Biochemist: The target is the bacterial chemotaxis protein CheW: MEYLVFTMVGEEFGVPISQVKEILKTGPVSPLPRAPEFVDGIMRVRNHSIVVLDLRKHFGLPVVASHPADNVVVMRHDKLIFGCLVDSVVDVVNLSSPQVDAGLRGVTHFIDKKLIEGVALHGKRTIILVNVGCILNHDEKYKLEQLER

The starting design is a 73-residue minibinder: GKEEKEIKKYAEKTIELVKEGDEEKIINTVKDFNKKFSSQKSKASFIRDFLKLEKENPELKDSKYSYHDVFNQ

Modelled complex:
């Protein structure tokens, strides 16, 4: 299975490319008045706008101001489309080997296990596999649907 | 194979268009790629080739048009 690999706070994360609609350079993000707290704003993309969230903040990672989001990964899951601000997109890898289940140290201590589908070893690299369907909980999905209409 | 060589040519063309800053030609080139190659493996190959070329051209880090459309079927 082909995975898009991106970085957040020095760690590598992966999502299936089948759940990625677009990969963009981060543009201006306009704040939305009265937006839910998980929403960072709106980014204009050619003929339309997408709602964006900072995936690093959403995962509870220790983000510092000196680490700007260089890329937006536009996720598609079911009928929801949302942009995820990440540090940078760095690779696409084929992961055909079994993933190593939980028990990893480091940044995974800060991340809700529901957000992690597994961990893959790719050569010397450890890639944290994100469960795209669980990035937003039930309440957040509902709020996003209302915001996009 | 011949498919991988053609995909690499699309990535090379896209990088040259990014250097020129011609957004319309970039979009049209990626659209042409997506019409010709519909598999996730082909899209992965294109993105991988583009990312490698982007790293080899650090002058593009300030470019507005570092652009990777992935259109899912």
């Amino acid at each position: 299975m082909e995975y898009l690999v991106f970085t957040m706070v020095g760690e590598e994360f992966g999502v299936p490319i089948s759940q990625v609609k677009e990969i963009l350079k981060t543009g201006p993000v306009s704040p939305l008045p009265r937006a839910p707290e998980f929403v960072d704003g709106i980014m204009r993309v050619r003929n339309h706008s997408i709602v964006v969230l900072d995936l690093r903040k959403h995962f509870g990672l220790p983000v510092v101001a000196s680490h700007p989001a260089d890329n937006v990964v536009v996720m598609r899951h079911d009928k929801l489309i949302f942009g995820c601000l990440v540090d940078s997109v760095v690779d696409v890898v084929n992961l055909s080997s079994p993933q190593v289940d939980a028990g990893l140290r480091g940044v995974t201590h800060f991340i809700d296990k529901k957000l992690i589908e597994g961990v893959a070893l790719h050569g010397k690299r450890t890639i944290i596999l994100v469960n795209v369907g669980c990035i937003l909980n039930h309440d957040e999905k509902y709020k996003l649907e209302q915001l996009e209409r | 194979g011949k498919e991988e060589k053609e995909i690499k040519k699309y990535a090379e063309k896209t990088i040259e268009l990014v250097k020129e800053g011609d957004e319309e030609k970039i979009i049209n080139t990626v659209k042409d790629f997506n019409k010709k190659f519909s598999s996730q493996k082909s899209k992965a190959s294109f993105i991988r080739d583009f990312l490698k070329l982007e790293k080899e051209n650090p002058e593009l880090k300030d470019s507005k048009y570092s652009y990777h459309d992935v259109f899912n079927q």

How does it sit?

Structural biologist: Everything I say about structures and binding is computed, not measured. The binder's third helix lays I47 and L51 against target I23, V89, D91 and V92, while its R48 forms a salt bridge with target E2. A binder strand pairs with the target's backbone at I23.

Biochemist: Take Q to L at position 40, D to S at position 69 and F to R at position 71. Is this mutant a poorer binder than the starting design?

Structural biologist: Yes, it is predicted to be much poorer. Binder Q40 originally rests on target I17 and S18, D69 lies near target E22, and F71 grazes target K21. The mutant has no reliable placement, and I can't single out one replacement.

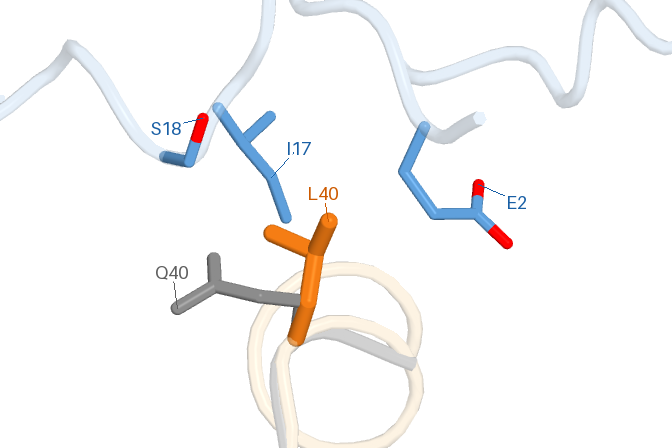
Q to L at position 40, overlaid on the earlier pose, with the old side chain gray, the new one orange and target E2, I17 and S18 blue. Only one of the repeated predictions is pictured each time, with dashes for its possible hydrogen bonds; the text follows the consensus of the predictions, so the two can differ.

Biochemist: I to E at position 47 with Y to F at position 67 would impair recognition. True?

Structural biologist: True, severely so in the prediction. Binder I47 packs against target I23 and V92, and Y67 against target L24, but no convincing pose survives the change. Putting a charge against that hydrophobic patch is a plausible cause.

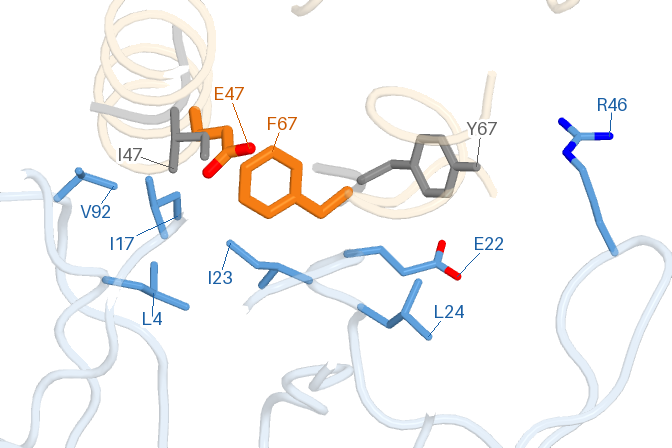
I to E at position 47 and Y to F at position 67, with target I23, L24 and V92.

Biochemist: Does K to Y at position 61 raise, lower or preserve binding?

Structural biologist: It lowers predicted binding sharply. The backbone of the binder's loop residue K61 hydrogen-bonds to target K25, whereas tyrosine keeps no lasting contact. Perhaps the ring changes how the loop lies.

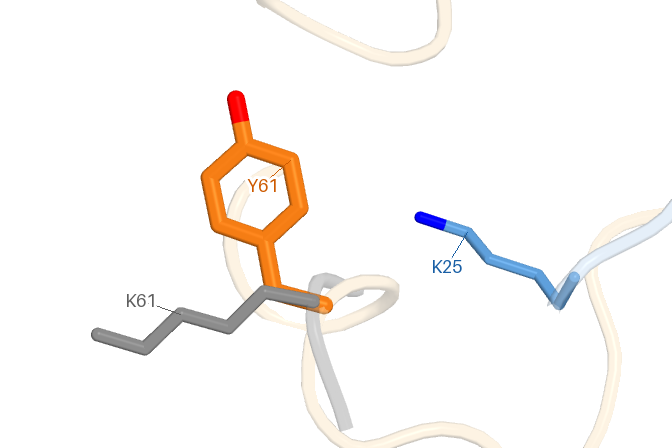
K to Y at position 61, with target K25.

Biochemist: What's the likely effect of L to R at position 51, K to Q at position 64 and N to R at position 72?

Structural biologist: A large predicted loss, with no dependable pose. Binder K64 and N72 only brush the target, but L51 sits against target V89 and D91. Losing that nonpolar packing may matter most, though the replacements aren't separated.

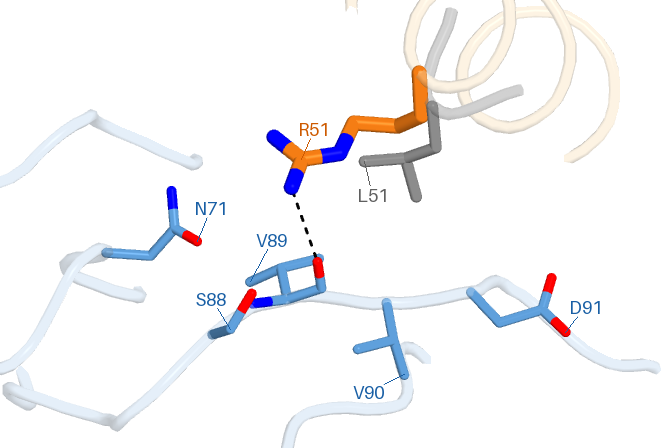
L to R at position 51, with target V89, V90 and D91.

Biochemist: Do Q to D at position 40, Y to F at position 67 and Q to N at position 73 leave binding intact?

Structural biologist: Yes, and predicted binding improves, making this the best design so far. Binder D40 keeps target I17 but leaves S18, F67 shifts from target L24 to I23, and N73 gains a backbone hydrogen bond to target R76. The credit is shared. Since F67 is tolerated here, suspicion for the earlier loss falls more on E47.

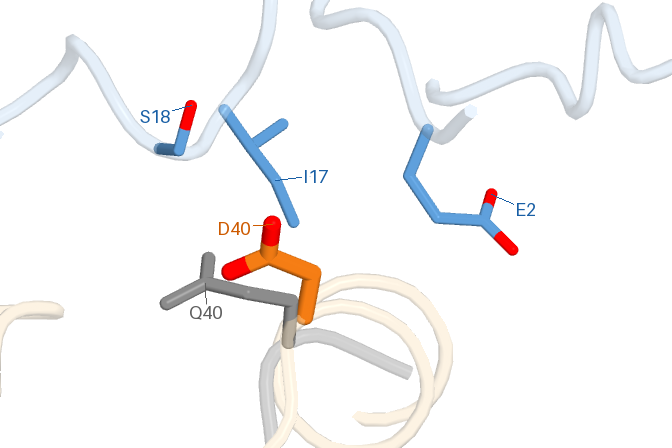
Q to D at position 40, with target E2, I17 and S18.

Biochemist: Should I worry that E to R at position 23 might wreck binding?

Structural biologist: Binding is predicted to worsen, yes. Binder E23, in the second helix, hardly reaches target R46, but arginine puts a like charge beside it, and binder H68 loses its hydrogen bond to R46. Repulsion is a reasonable inference.

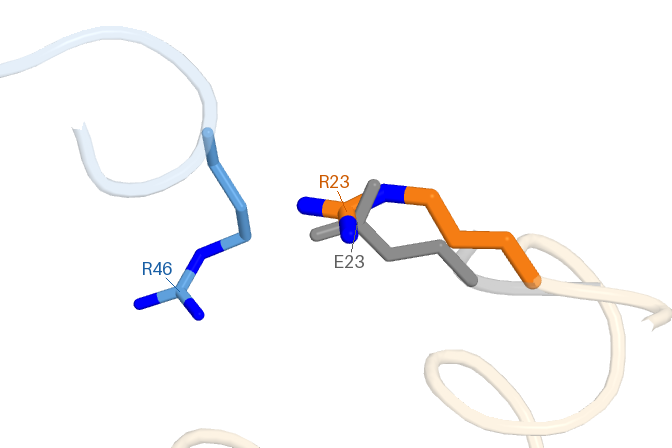
E to R at position 23, with target R46.

Biochemist: With K to W at position 55, is the mutant a poorer binder than the best design so far?

Structural biologist: Yes, far poorer by prediction. Binder K55, on the third helix, only skims target V90 at this stage, and tryptophan finds no stable contact. That small difference doesn't explain so large a drop.

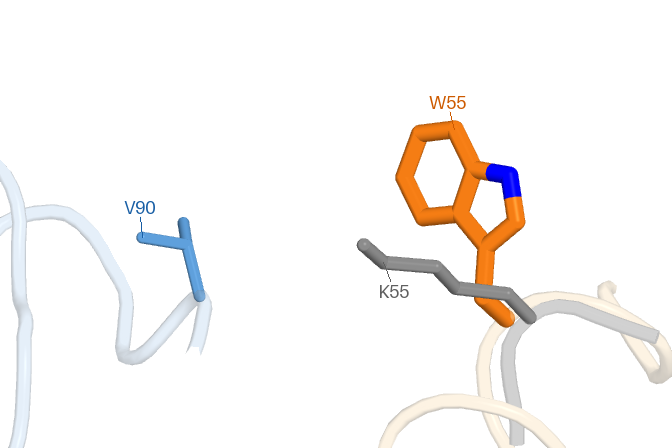
K to W at position 55, with target V90.

Biochemist: D to L at position 69 would impair recognition. True?

Structural biologist: Not true; recognition is predicted to improve, and this becomes the best design so far. Binder D69 sits near the like-charged target E22. Leucine instead packs on target I23 and pairs with it backbone to backbone, so relieving repulsion probably helps the strand settle. Binder F67 and V70 gain packing on target V89 and E22 respectively, though binder L51 loses V89 and E54 loses a salt bridge to target K25.

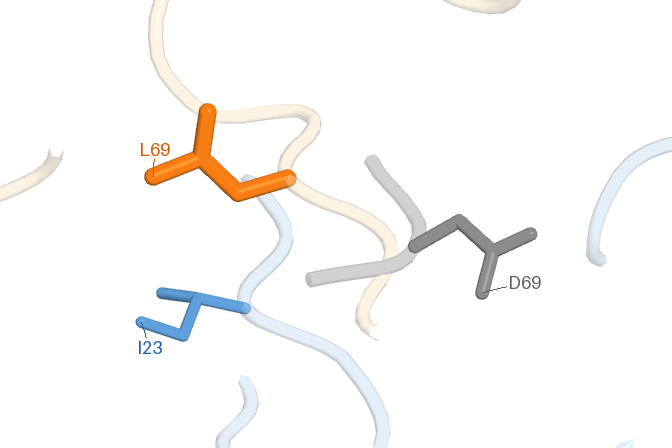
D to L at position 69, with the old binder overlaid on the new pose beside target I23.

Biochemist: Do D to I at position 40 and R to Q at position 48 raise, lower or preserve binding?

Structural biologist: They lower it in the model. Binder I40 adds target S18 to its contacts with E2 and I17. Binder Q48 keeps arginine's hydrogen bond to the backbone of target V92, but loses the packing there and the salt bridge to target E2. That lost charge pair may outweigh the gain.

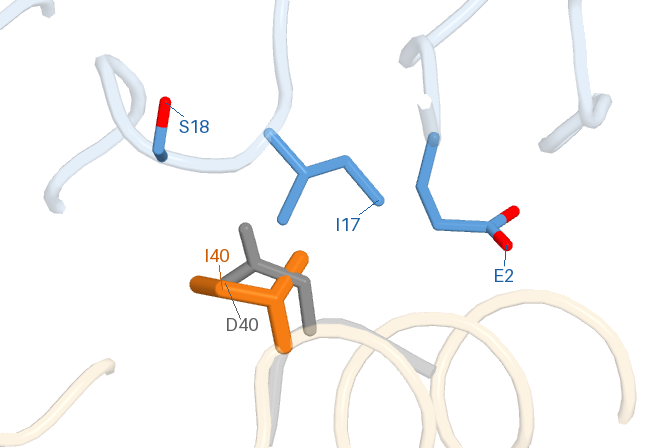
D to I at position 40, with target E2, I17 and S18.

Biochemist: What's the likely effect of I to D at position 47, R to F at position 48 and F to Y at position 71?

Structural biologist: A heavy predicted loss, in a different pose. Binder position 47 leaves target L4 and V92, and its aspartate lands near the acidic target E22. Binder F48 packs along target V90 to V92 without the salt bridge, and Y71 gives up backbone pairing with target K21. Any of these could contribute.

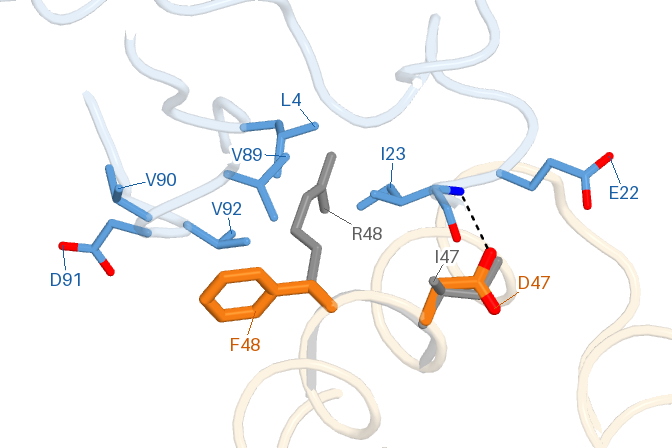
I to D at position 47 and R to F at position 48, with the old binder overlaid on the new pose near target L4, E22, I23 and V92.

Biochemist: Do A to V at position 44, R to W at position 48 and K to Y at position 61 leave binding intact?

Structural biologist: No, predicted binding suffers badly, and no pose is trustworthy. Binder A44 and R48 normally meet target E2 and V92, so added bulk may crowd that spot. But Y61 is already damaging alone, so I can't apportion blame.

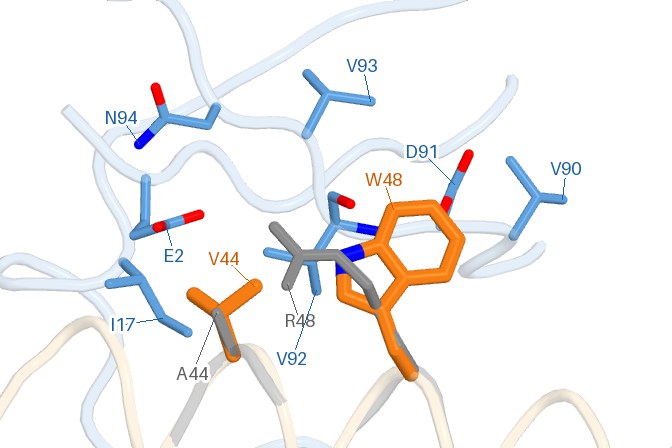
A to V at position 44 and R to W at position 48, overlaid on the earlier pose near target E2 and V92.

Biochemist: I'm worried I to V at position 27 might wreck binding. Should I be?

Structural biologist: No, predicted binding stays about level. Either side chain packs against target R46 from the binder's second helix, so the extra carbon seems dispensable. The best design so far keeps isoleucine.

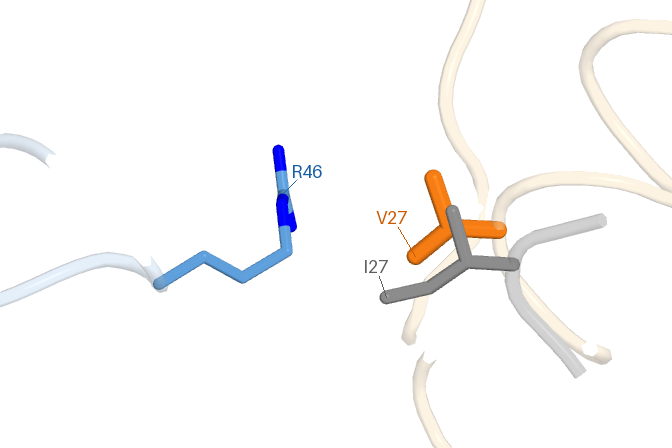
I to V at position 27, with target R46.

Biochemist: Is a mutant with K to L at position 41, L to K at position 69 and F to R at position 71 a poorer binder?

Structural biologist: Yes, markedly so in the prediction. Binder L41 gains packing on target E2, but K69 and R71 lose their backbone pairing with target I23 and K21, and K69 approaches the like-charged target R46. The strand apparently loosens.

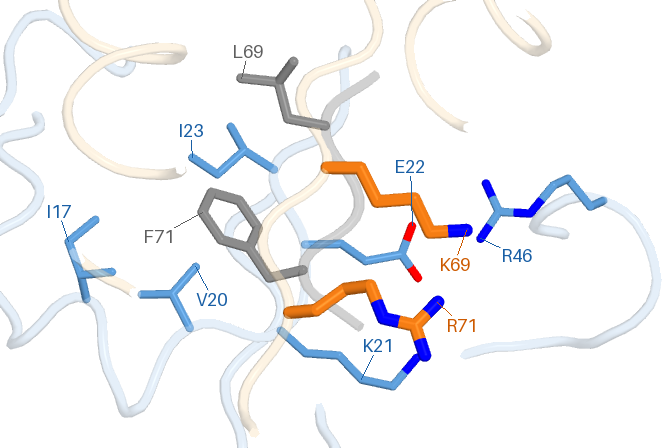
L to K at position 69 and F to R at position 71, with target K21, E22, I23 and R46.

Biochemist: A to N at position 44 with F to Y at position 71 would impair recognition. True?

Structural biologist: True, and the predicted damage is large. Yet binder N44 keeps alanine's packing and adds a hydrogen bond to target E2. Binder Y71 still pairs with target K21, trading target I23 for I17 and V20. These contacts don't account for the loss.

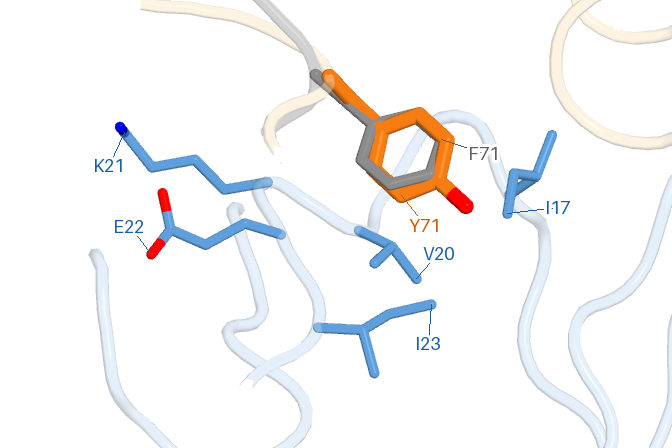
F to Y at position 71, with target I17, V20, K21 and I23.

Biochemist: Do A to L at position 44 and L to F at position 69 raise, lower or preserve binding?

Structural biologist: They lower predicted binding steeply, leaving no credible pose. Both enlarge binder side chains already against the target, A44 on E2 and V92, and L69 on I23. Crowding at either is possible.

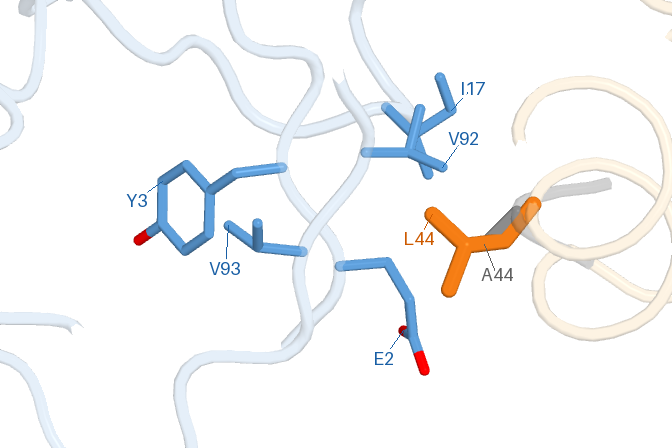
A to L at position 44, overlaid on the earlier pose near target E2, I17 and V92.

Biochemist: What's the likely effect of A to G at position 44 and E to L at position 54?

Structural biologist: A predicted gain, giving a new best design so far. Binder G44 only brushes target E2, I17 and V92, and neither residue at position 54 holds a contact. Binder F67 leaves target V89, but binder E24 gains a salt bridge to target R46, and K43 hydrogen-bonds to the backbone of target I17 and V20. Glycine may let the helix settle closer, though L54 could contribute.

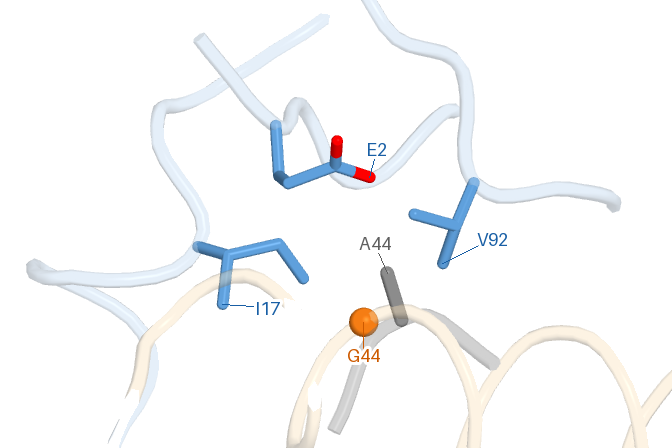
A to G at position 44, with target E2, I17 and V92.

Biochemist: Which design is best overall?

Structural biologist: That one, carrying D40, G44, L54, F67, L69 and N73. It is predicted to bind far better than the start, with a confidently modelled interface.

Its sequence is: GKEEKEIKKYAEKTIELVKEGDEEKIINTVKDFNKKFSSDKSKGSFIRDFLKLLKENPELKDSKYSFHLVFNN

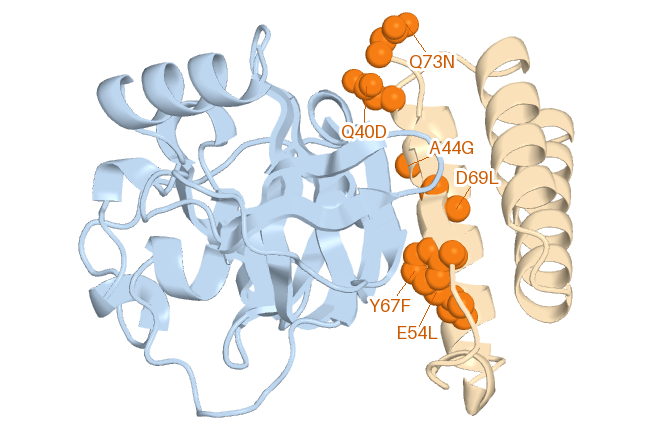
The final complex, with the target pale blue, the binder pale orange and side chains that differ from the start as orange spheres.

Biochemist: So what does this target want?

Structural biologist: The predictions favor a helix with nonpolar I47 and L51 over target I23, V92 and V89, R48 pairing with target E2, and K43 reaching the target's backbone. Beside it, they favor a strand with hydrophobic F67, L69 and F71 pairing along target K21 to K25, and acidic E24 facing target R46.

They suggest keeping binder position 44 tiny and avoiding charge at positions 47 and 69, although much of that evidence comes from combined replacements. Single replacements argue against aromatic rings at binder positions 55 and 61, and against positive charge beside target R46.